Shaping a minibinder for a Brevibacillus epimerase/dehydratase

The target, from a Brevibacillus protein of the NAD-dependent epimerase/dehydratase family: MGQQSLPGTILRLPMVYGPHDYQHRVYPYLQQMRDGRPFILLDEGFASWRWARSYVEDIAHAIYLVATDDRAKNQIYHVAKEQCLSMREWIERIGSVYGWDGKVMTAPSAELPTEWVPQIESKQHIQLDSAKIRRELGYTEQATAEESMRRTIVWELEHPP

The starting minibinder, 63 residues long: MSDSEKEIKELLDMISKYLTKVLNDKFGKPRKKYILIIETEDGVFPFELYYDKDDKKYKLKPI

Predicted starting complex, target first:
């Protein structure tokens, strides 16, 4: 009786990317690529740091699934792509989809200006296991990684900060 | 407004661009209200998912 009147579902979300990201998380790398830089230099720890991500339309799809399936009542679901990319791999994907010919390179933190070393604990990766929502609700991404990145790049180039 | 409040608001704005498309494509009809709790690295944020008849859009409203 009381539980049915207030069913709740918790969605734990990763970093969400896509069009309308007014924080412009993709643009700084894209700008360097558009400028024709031969390389993008990263702090070594940051380059290896992994951060779970999902495309925004796939998040909306996950919301659809939990809102329409009674099995989701009083459940907790994590949403993320199955492959948790490092920052290097993420930037390489941006470059690949954009058509950038350069390379991502790394250097130890001690060899970089202090402001280039992110204030993250680079050995504490941010990962989410989406197996439960996939198994229980049939969650699958609705766009490929390549297509979702292409749409994001197009938006960023049309709406620069 | 705190940094966390700005970040969750920006996330909601981003997601909301797709809610109506995704929900209408799957249902074709307005839906009942639903309680959704979104957890991010910045915290836990309860929302009501509802259909706004005036705007003809699905929206997330903070609780």
């Amino acid at each position: 009786m009381g539980q049915q009147s207030l069913p709740g579902t918790i969605l734990r979300l990763p970093m969400v990317y896509g069009p309308h990201d007014y924080q412009h998380r993709v643009y700084p790398y894209l700008q360097q690529m558009r400028d024709g830089r031969p390389f993008i230099l990263l702090d070594e720890g940051f380059a290896s740091w992994r951060w779970a991500r999902s495309y925004v339309e796939d998040i909306a799809h996950a919301i659809y699934l939990v809102a329409t399936d009674d099995r989701a009542k009083n459940q907790i679901y994590h949403v993320a792509k199955e492959q948790c990319l490092s920052m290097r791999e993420w930037i390489e994907r941006i470059g690949s989809v954009y058509g950038w010919d350069g390379k991502v390179m790394t250097a130890p933190s001690a060899e970089l200006p202090t402001e280039w070393v992110p204030q993250i604990e680079s050995k504490q990766h941010i990962q989410l296991d989406s197996a439960k929502i996939r198994r229980e609700l049939g969650y699958t991404e609705q766009a490929t990684a390549e297509e979702s990145m292409r749409r994001t790049i197009v938006w960023e180039l049309e709406h620069p900060p | 407004m705190s940094d966390s409040e700005k970040e969750i608001k920006e996330l909601l704005d981003m997601i909301s661009k797709y809610l109506t498309k995704v929900l209408n494509d799957k249902f074709g009809k307005p839906r009942k209200k639903y309680i959704l709790i979104i957890e991010t690295e910045d915290g836990v944020f309860p929302f009501e998912l509802y259909y706004d008849k005036d705007d003809k859009k699905y929206k997330l409203k903070p609780i």

The binder's first helix lies across a largely nonpolar target helix that includes V56, I59, A60, I63 and Y64, and reaches target V16 and the loop from G18 to Q23. Alongside it, the binder's first strand pairs with the backbone of target T9, L11 and L13. All structures and binding effects described here are computed predictions, not measurements.

We begin with E10→Y and L36→F. Binder E10, in the helix, hydrogen-bonds to target Q23, and L36, in the first strand, rests against target L11 and I63. Is this mutant worth synthesizing for tighter binding?

Result: No, it is predicted to bind worse, so the start remains the running best. Y10 reaches target V16, D21 and Y22, and F36 trades target L11 for V66 and A67. However, binder K21 loses its salt bridge to target E57, and binder Y34 its hydrogen bond to target V66. The bulky rings may unsettle their surroundings.

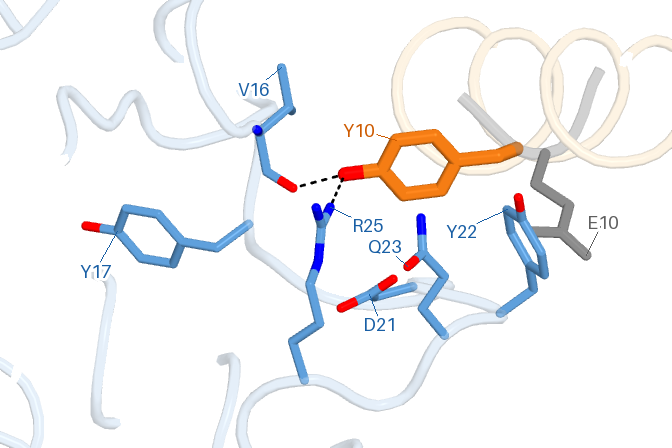
E10→Y near target V16, D21, Y22 and Q23, with the old side chain gray, the new one orange and target residues blue. Here and below, any dashes link polar atoms that lie close in one sampled model; the text goes by what most predictions agree on, which may be fewer bonds.

Binder Y34, in the first strand, hydrogen-bonds to target T9 and the V66 backbone, and also touches A67. What is the net effect of Y34→H?

Result: Essentially none is predicted, and Y34 stays. Histidine loses target V66 but keeps the T9 bond and A67 contact, which apparently suffice.

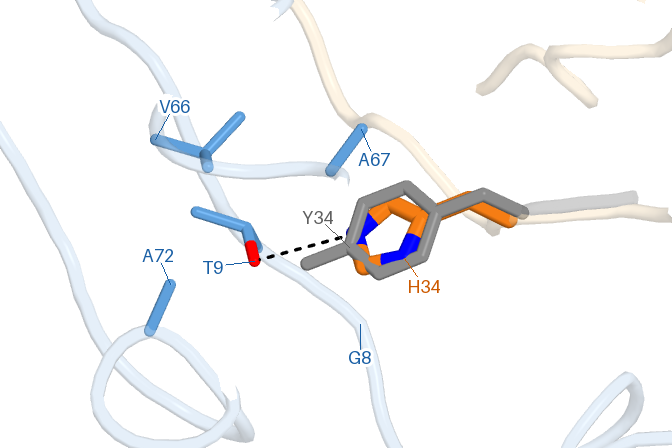
Y34→H beside target T9, V66 and A67.

In the binder helix, M14 nestles among target V16, Y17, G18, H20, D21 and V56, while Y18 lies on target V56 and E57. What happens to binding with M14→Q and Y18→E?

Result: Predicted binding gets weaker, and the pair is dropped. Q14 hydrogen-bonds to the backbone of target G18 and P19, but E18 puts a negative charge beside target E57. Repulsion is a plausible cause, though the pair does not isolate it.

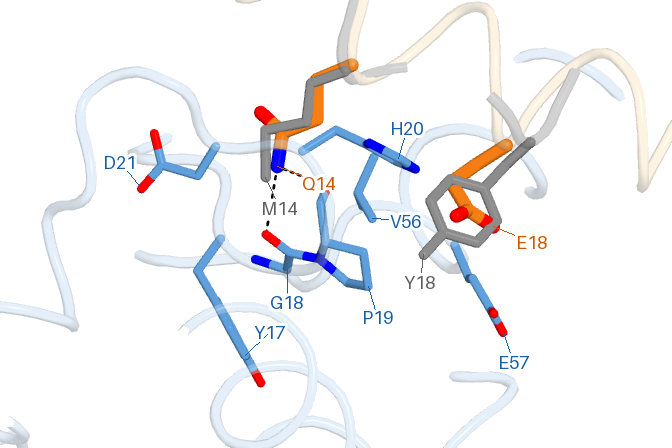
M14→Q and Y18→E with target G18, P19, V56 and E57.

Binder E7, in the helix, only grazes target Q23. Binder I37, in the first strand, pairs with the backbone of target T9 and L11 and touches I10. Does a mutant with E7→R and I37→T outperform the running best?

Result: Yes, it is predicted to, and it becomes the running best. R7 settles against target Q23, although binder E10 loses its bond there. T37, branched like isoleucine and well suited to a strand, keeps the same contacts. Either change could supply the gain.

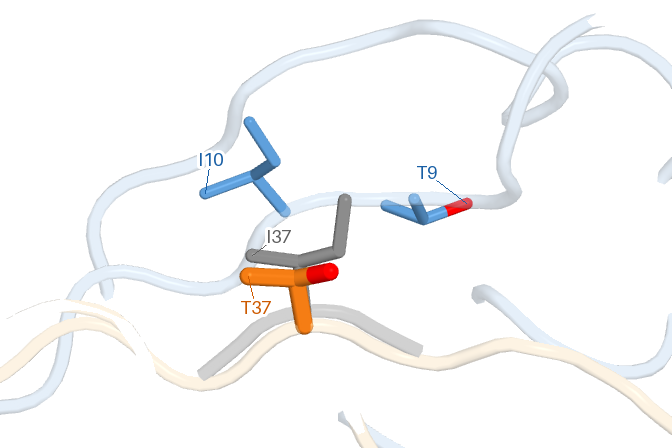
I37→T next to target T9 and I10.

Binder D42 sits in a loop with no lasting target contact. Is D42→F worth making for a tighter binder?

Result: Probably not; computed binding looks unchanged, and D42 stays. F42 meets target Q23, and binder E41 gains a salt bridge to target R25, but these additions bring no evident benefit.

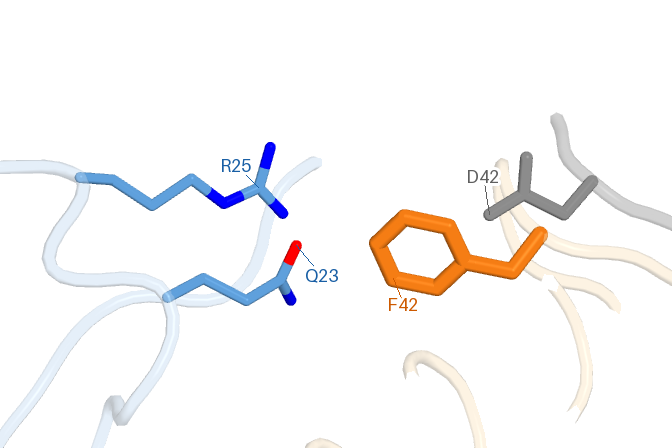
D42→F with target Q23 and R25.

Binder R7 now leans on target Q23, and M14 still sits between the target loop and V56. What is the net effect of R7→M with M14→S?

Result: A large predicted loss, so neither is kept. Both new side chains only brush the target, and binder K21 loses its salt bridge. Serine is probably too short to fill methionine's space, though losing arginine may contribute.

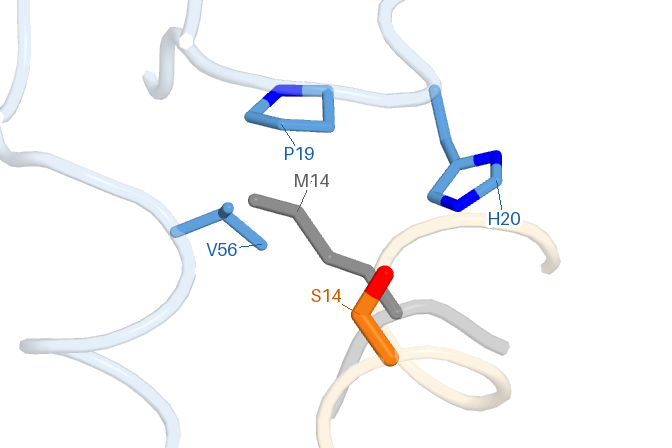
M14→S near target P19, H20 and V56, with the old binder laid onto the new pose.

Binder L49, in the second strand, lightly touches target I63 and A67. What happens if we go with L49→F?

Result: Modelled binding weakens, and L49 stays. The ring makes fuller contact with both target residues, while binder V22 loses target H61. The extra bulk may nudge the helix from its seat.

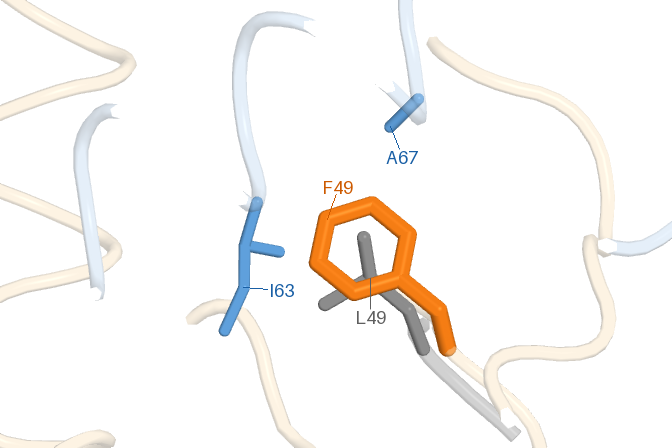
L49→F beside target I63 and A67.

Return to binder R7, against target Q23, and M14, against the target loop and V56. Does R7→I with M14→A outperform the running best?

Result: No, it is predicted to do far worse and is discarded. I7 keeps the Q23 contact, but A14 hardly reaches target V56, and binder K21 and V22 lose contacts with the target helix. As with serine, a small residue at position 14 is the likely problem, though position 7 again changes too.

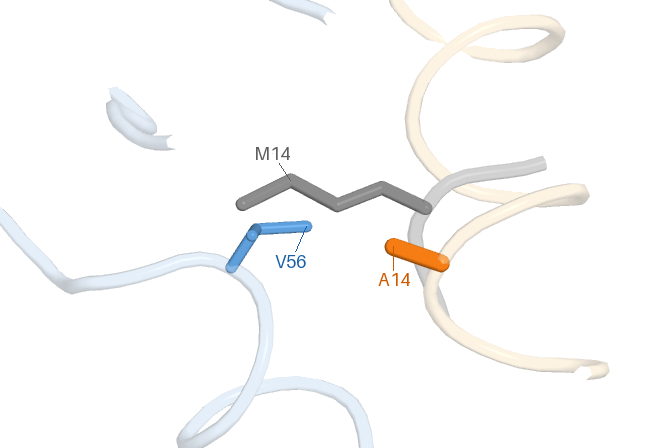
M14→A near target V56, with the old binder laid onto the new pose.

Next, M14→Q alters that same loop-facing residue, while L60→F alters a third-strand residue that skims target I63. Is this mutant worth synthesizing?

Result: Yes, likely so; predicted binding improves, and both changes carry forward. Q14 hydrogen-bonds to the backbone of target G18 and P19 while still touching H20, D21 and V56. F60 remains peripheral, but binder F27 gains target Y64 and T68. Glutamine's length and amide seem to suit the loop, although the credit cannot be divided. This also casts suspicion on Y18→E in the earlier pair.

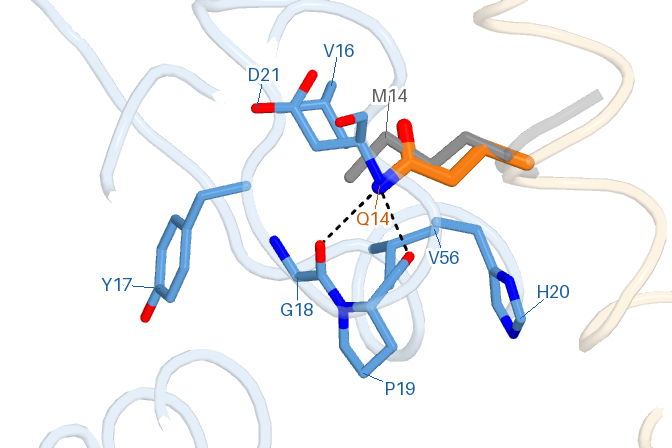
M14→Q among target G18, P19, H20, D21 and V56.

Binder Y18 covers target V56 and E57. What is the net effect of Y18→S alone?

Result: A net loss in predicted binding, so Y18 stays. Serine touches the same residues, but presumably covers much less of their surface than an aromatic ring does.

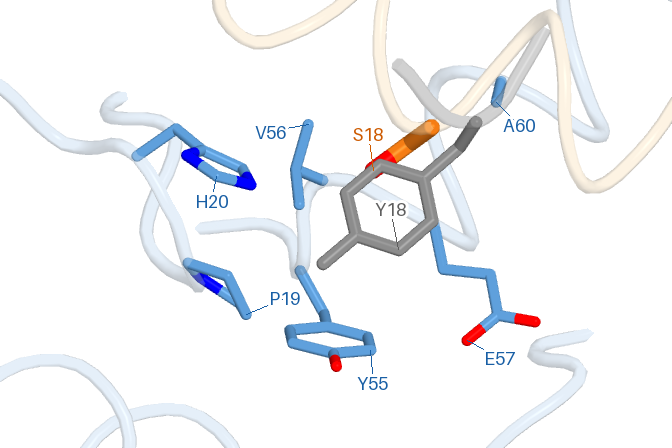
Y18→S with target V56, E57 and A60.

Besides Y18 on target V56 and E57, the binder helix places K26 against target Y64. What happens with Y18→N and K26→Q?

Result: Binding is expected to weaken, and both are dropped. N18 keeps tyrosine's partners, but Q26 lets go of target Y64 and binder F27 loses target T68. The missing ring and these lost contacts may both matter.

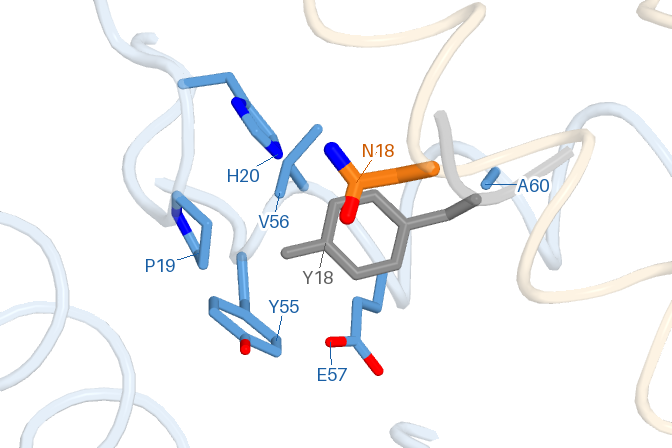
Y18→N with target V56, E57 and A60.

Binder R31, in the loop after the helix, rests on target T68. Does R31→M outperform the running best?

Result: Yes, in the prediction it does, and M31 joins the running best. Its contact is now target A67, whose methyl group plausibly suits a nonpolar neighbor better than a charged one.

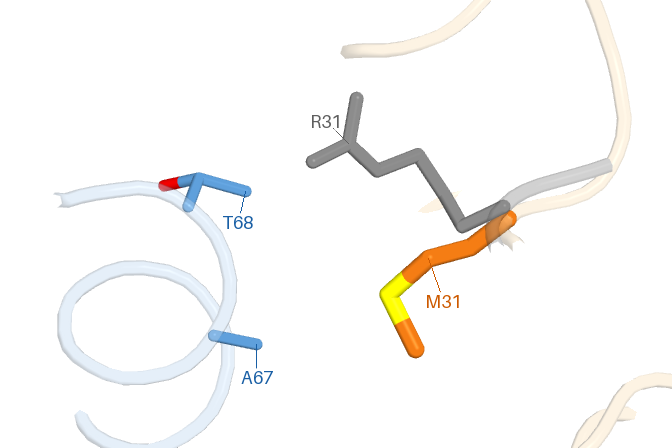
R31→M beside target A67 and T68.

Binder E10 currently touches target Y22, and M31 touches target A67. Is a mutant with E10→Q and M31→K worth making?

Result: No, it is predicted to bind worse and is set aside. Q10 still touches Y22, whereas K31 finds no stable partner. The lost nonpolar contact at position 31 is the likelier cause.

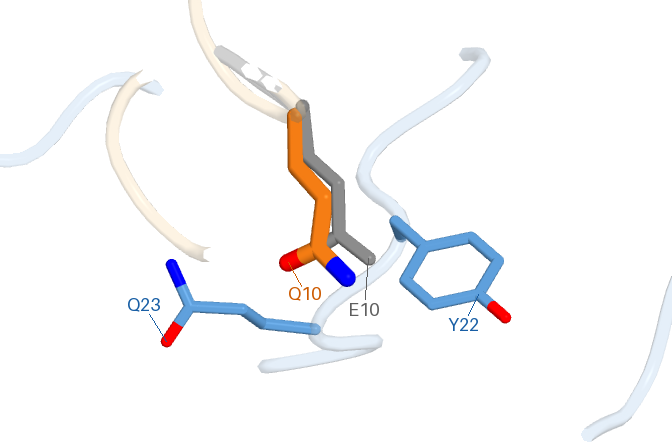
E10→Q near target Y22 and Q23.

Toward opposite ends of the binder helix, R7 meets target Q23 and L23 meets target Y64. What is the net effect of R7→M with L23→E?

Result: A large loss in computed binding; neither is kept. The binder shifts, E23 loses hold of the target, and M7 moves onto target V16, Y17, D21 and V56, while binder Q14 loses its backbone bonds. A charge replacing leucine may dislodge the helix, or M7 may compete for the site that position 14 fills.

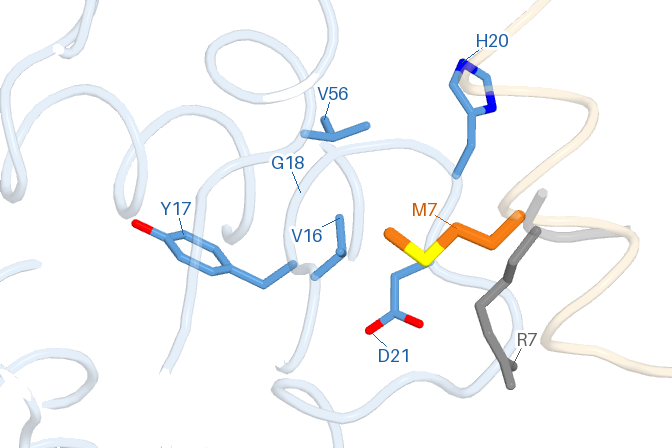
R7→M among target V16, Y17, D21 and V56, with the old binder laid onto the new pose.

Binder L11, in the helix, sits against target V16. What happens with L11→Y?

Result: Predicted binding gets much weaker, and L11 stays. Tyrosine keeps V16 and even adds a hydrogen bond to target R25, so the contacts do not explain the loss. The space may suit a large, polar-tipped ring poorly.

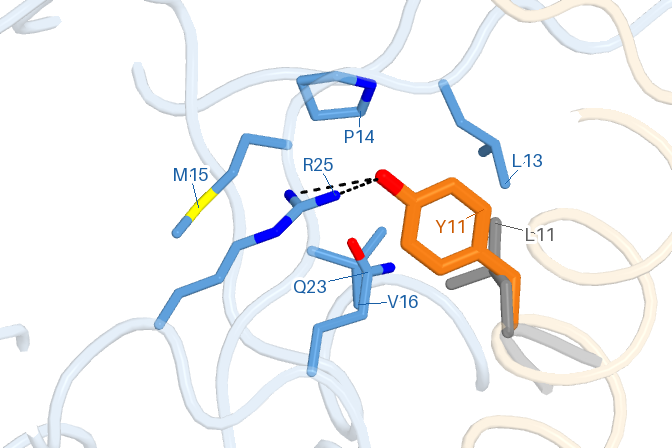
L11→Y with target L13, V16 and R25.

Binder I15, in the helix, presses on target I59, while Y34 bonds to target T9 and V66. Does I15→D with Y34→Q outperform the running best?

Result: No, its modelled binding is far worse, and it is discarded. The binder shifts, D15 has no steady partner, and Q34 bonds to the target A67 backbone instead. A carboxylate facing a nonpolar surface is probably costly, though losing the ring at position 34 may add to the damage.

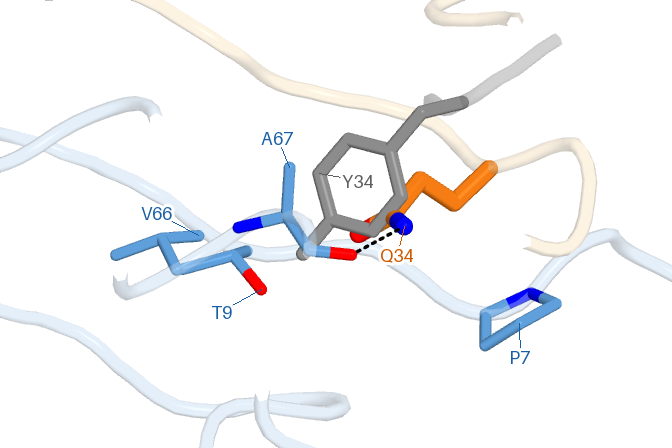
Y34→Q beside target T9, V66 and A67.

Consider binder E10, by target Y22, together with I15, on target I59. Is E10→D with I15→T worth synthesizing?

Result: No, it is expected to bind far worse, and the running best stands. The binder shifts again: D10 meets target H20, T15 meets target A60 and I63, and binder Q14 loses its backbone bonds. Both polar replacements of I15 accompany a displaced binder, suggesting a hydrophobic anchor, though neither is tested alone.

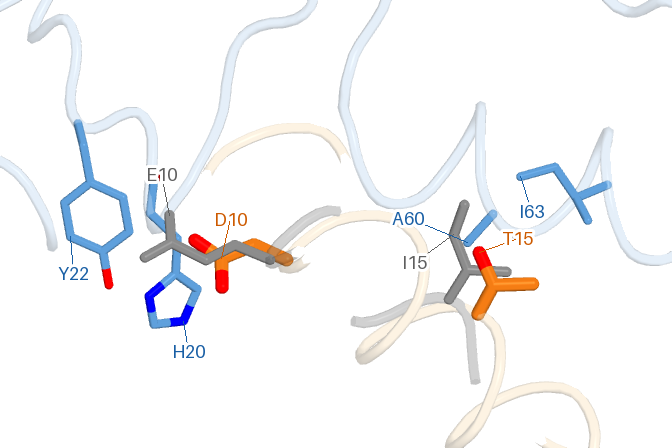
I15→T and E10→D with target H20, Y22, A60 and I63, with the old binder laid onto the new pose.

In the running best, V22 of the binder helix touches target Y64. What is the net effect of V22→I?

Result: A net gain in predicted binding, and I22 is kept. It spans target A60, H61 and Y64. Binder I15 and L19 also gain contacts on that helix, although binder L36 loses target L11. One extra carbon seems to fill the seam between the helices.

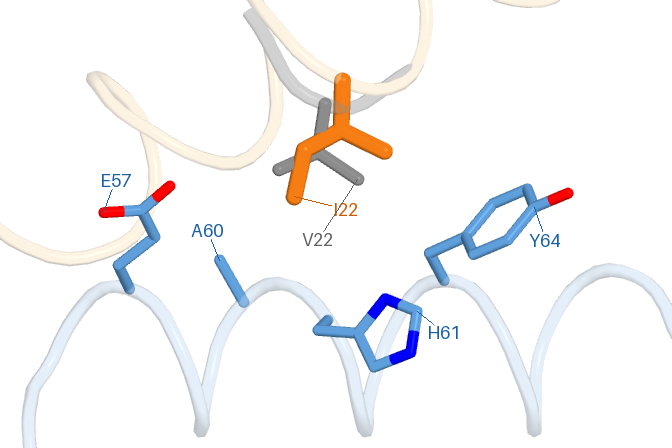
V22→I against target A60, H61 and Y64.

Binder E10 now only grazes target Y22. What happens with E10→Q alone?

Result: Nothing really; predicted binding is about the same, and E10 stays. Q10 grazes Y22 just as lightly. This supports M31→K as the cause of the earlier paired loss.

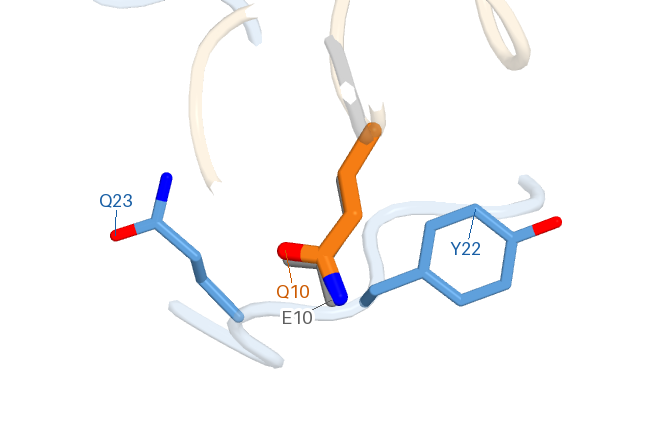
E10→Q beside target Y22 and Q23.

The overall best design carries E7→R, M14→Q, V22→I, R31→M, I37→T and L60→F. It is predicted to bind far better than the start, with a confidently modelled interface.

Its sequence: MSDSEKRIKELLDQISKYLTKILNDKFGKPMKKYILTIETEDGVFPFELYYDKDDKKYKFKPI

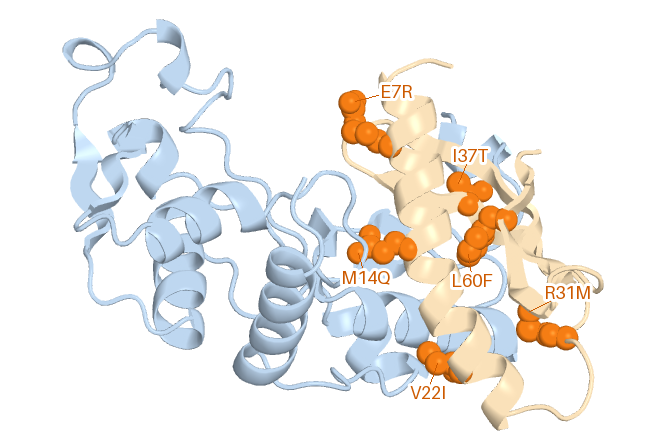
The whole final complex, with the target pale blue, the binder pale orange and side chains that differ from the start as orange spheres.

The predictions favor a binder helix with a snug aliphatic face: L11 on target V16, and I15, L19, I22 and L23 along the target helix from I59 to Y64. Position 14 appears to need a side chain long enough to reach the target loop, such as methionine or glutamine, the latter bonding to its backbone. Tyrosine is favored at position 18, over target V56 and E57, and methionine at 31, beside target A67.

The best model also pairs binder T37 and E39 with the target backbone, bridges E39 to target R12, and bonds Y34 to target T9, a role histidine can also fill. Binder R7, T37, Q14 and F60 are supported only as members of pairs, while positions 10 and 42 tolerate glutamine and phenylalanine, respectively, without gain.

The predictions argue against small residues at binder positions 14 and 18, an acid beside target E57, polar or charged residues at 15 and 23, and a positive charge at 31. They also disfavor tyrosine at 11 and phenylalanine at 49, where a larger side chain adds contacts yet lowers predicted binding.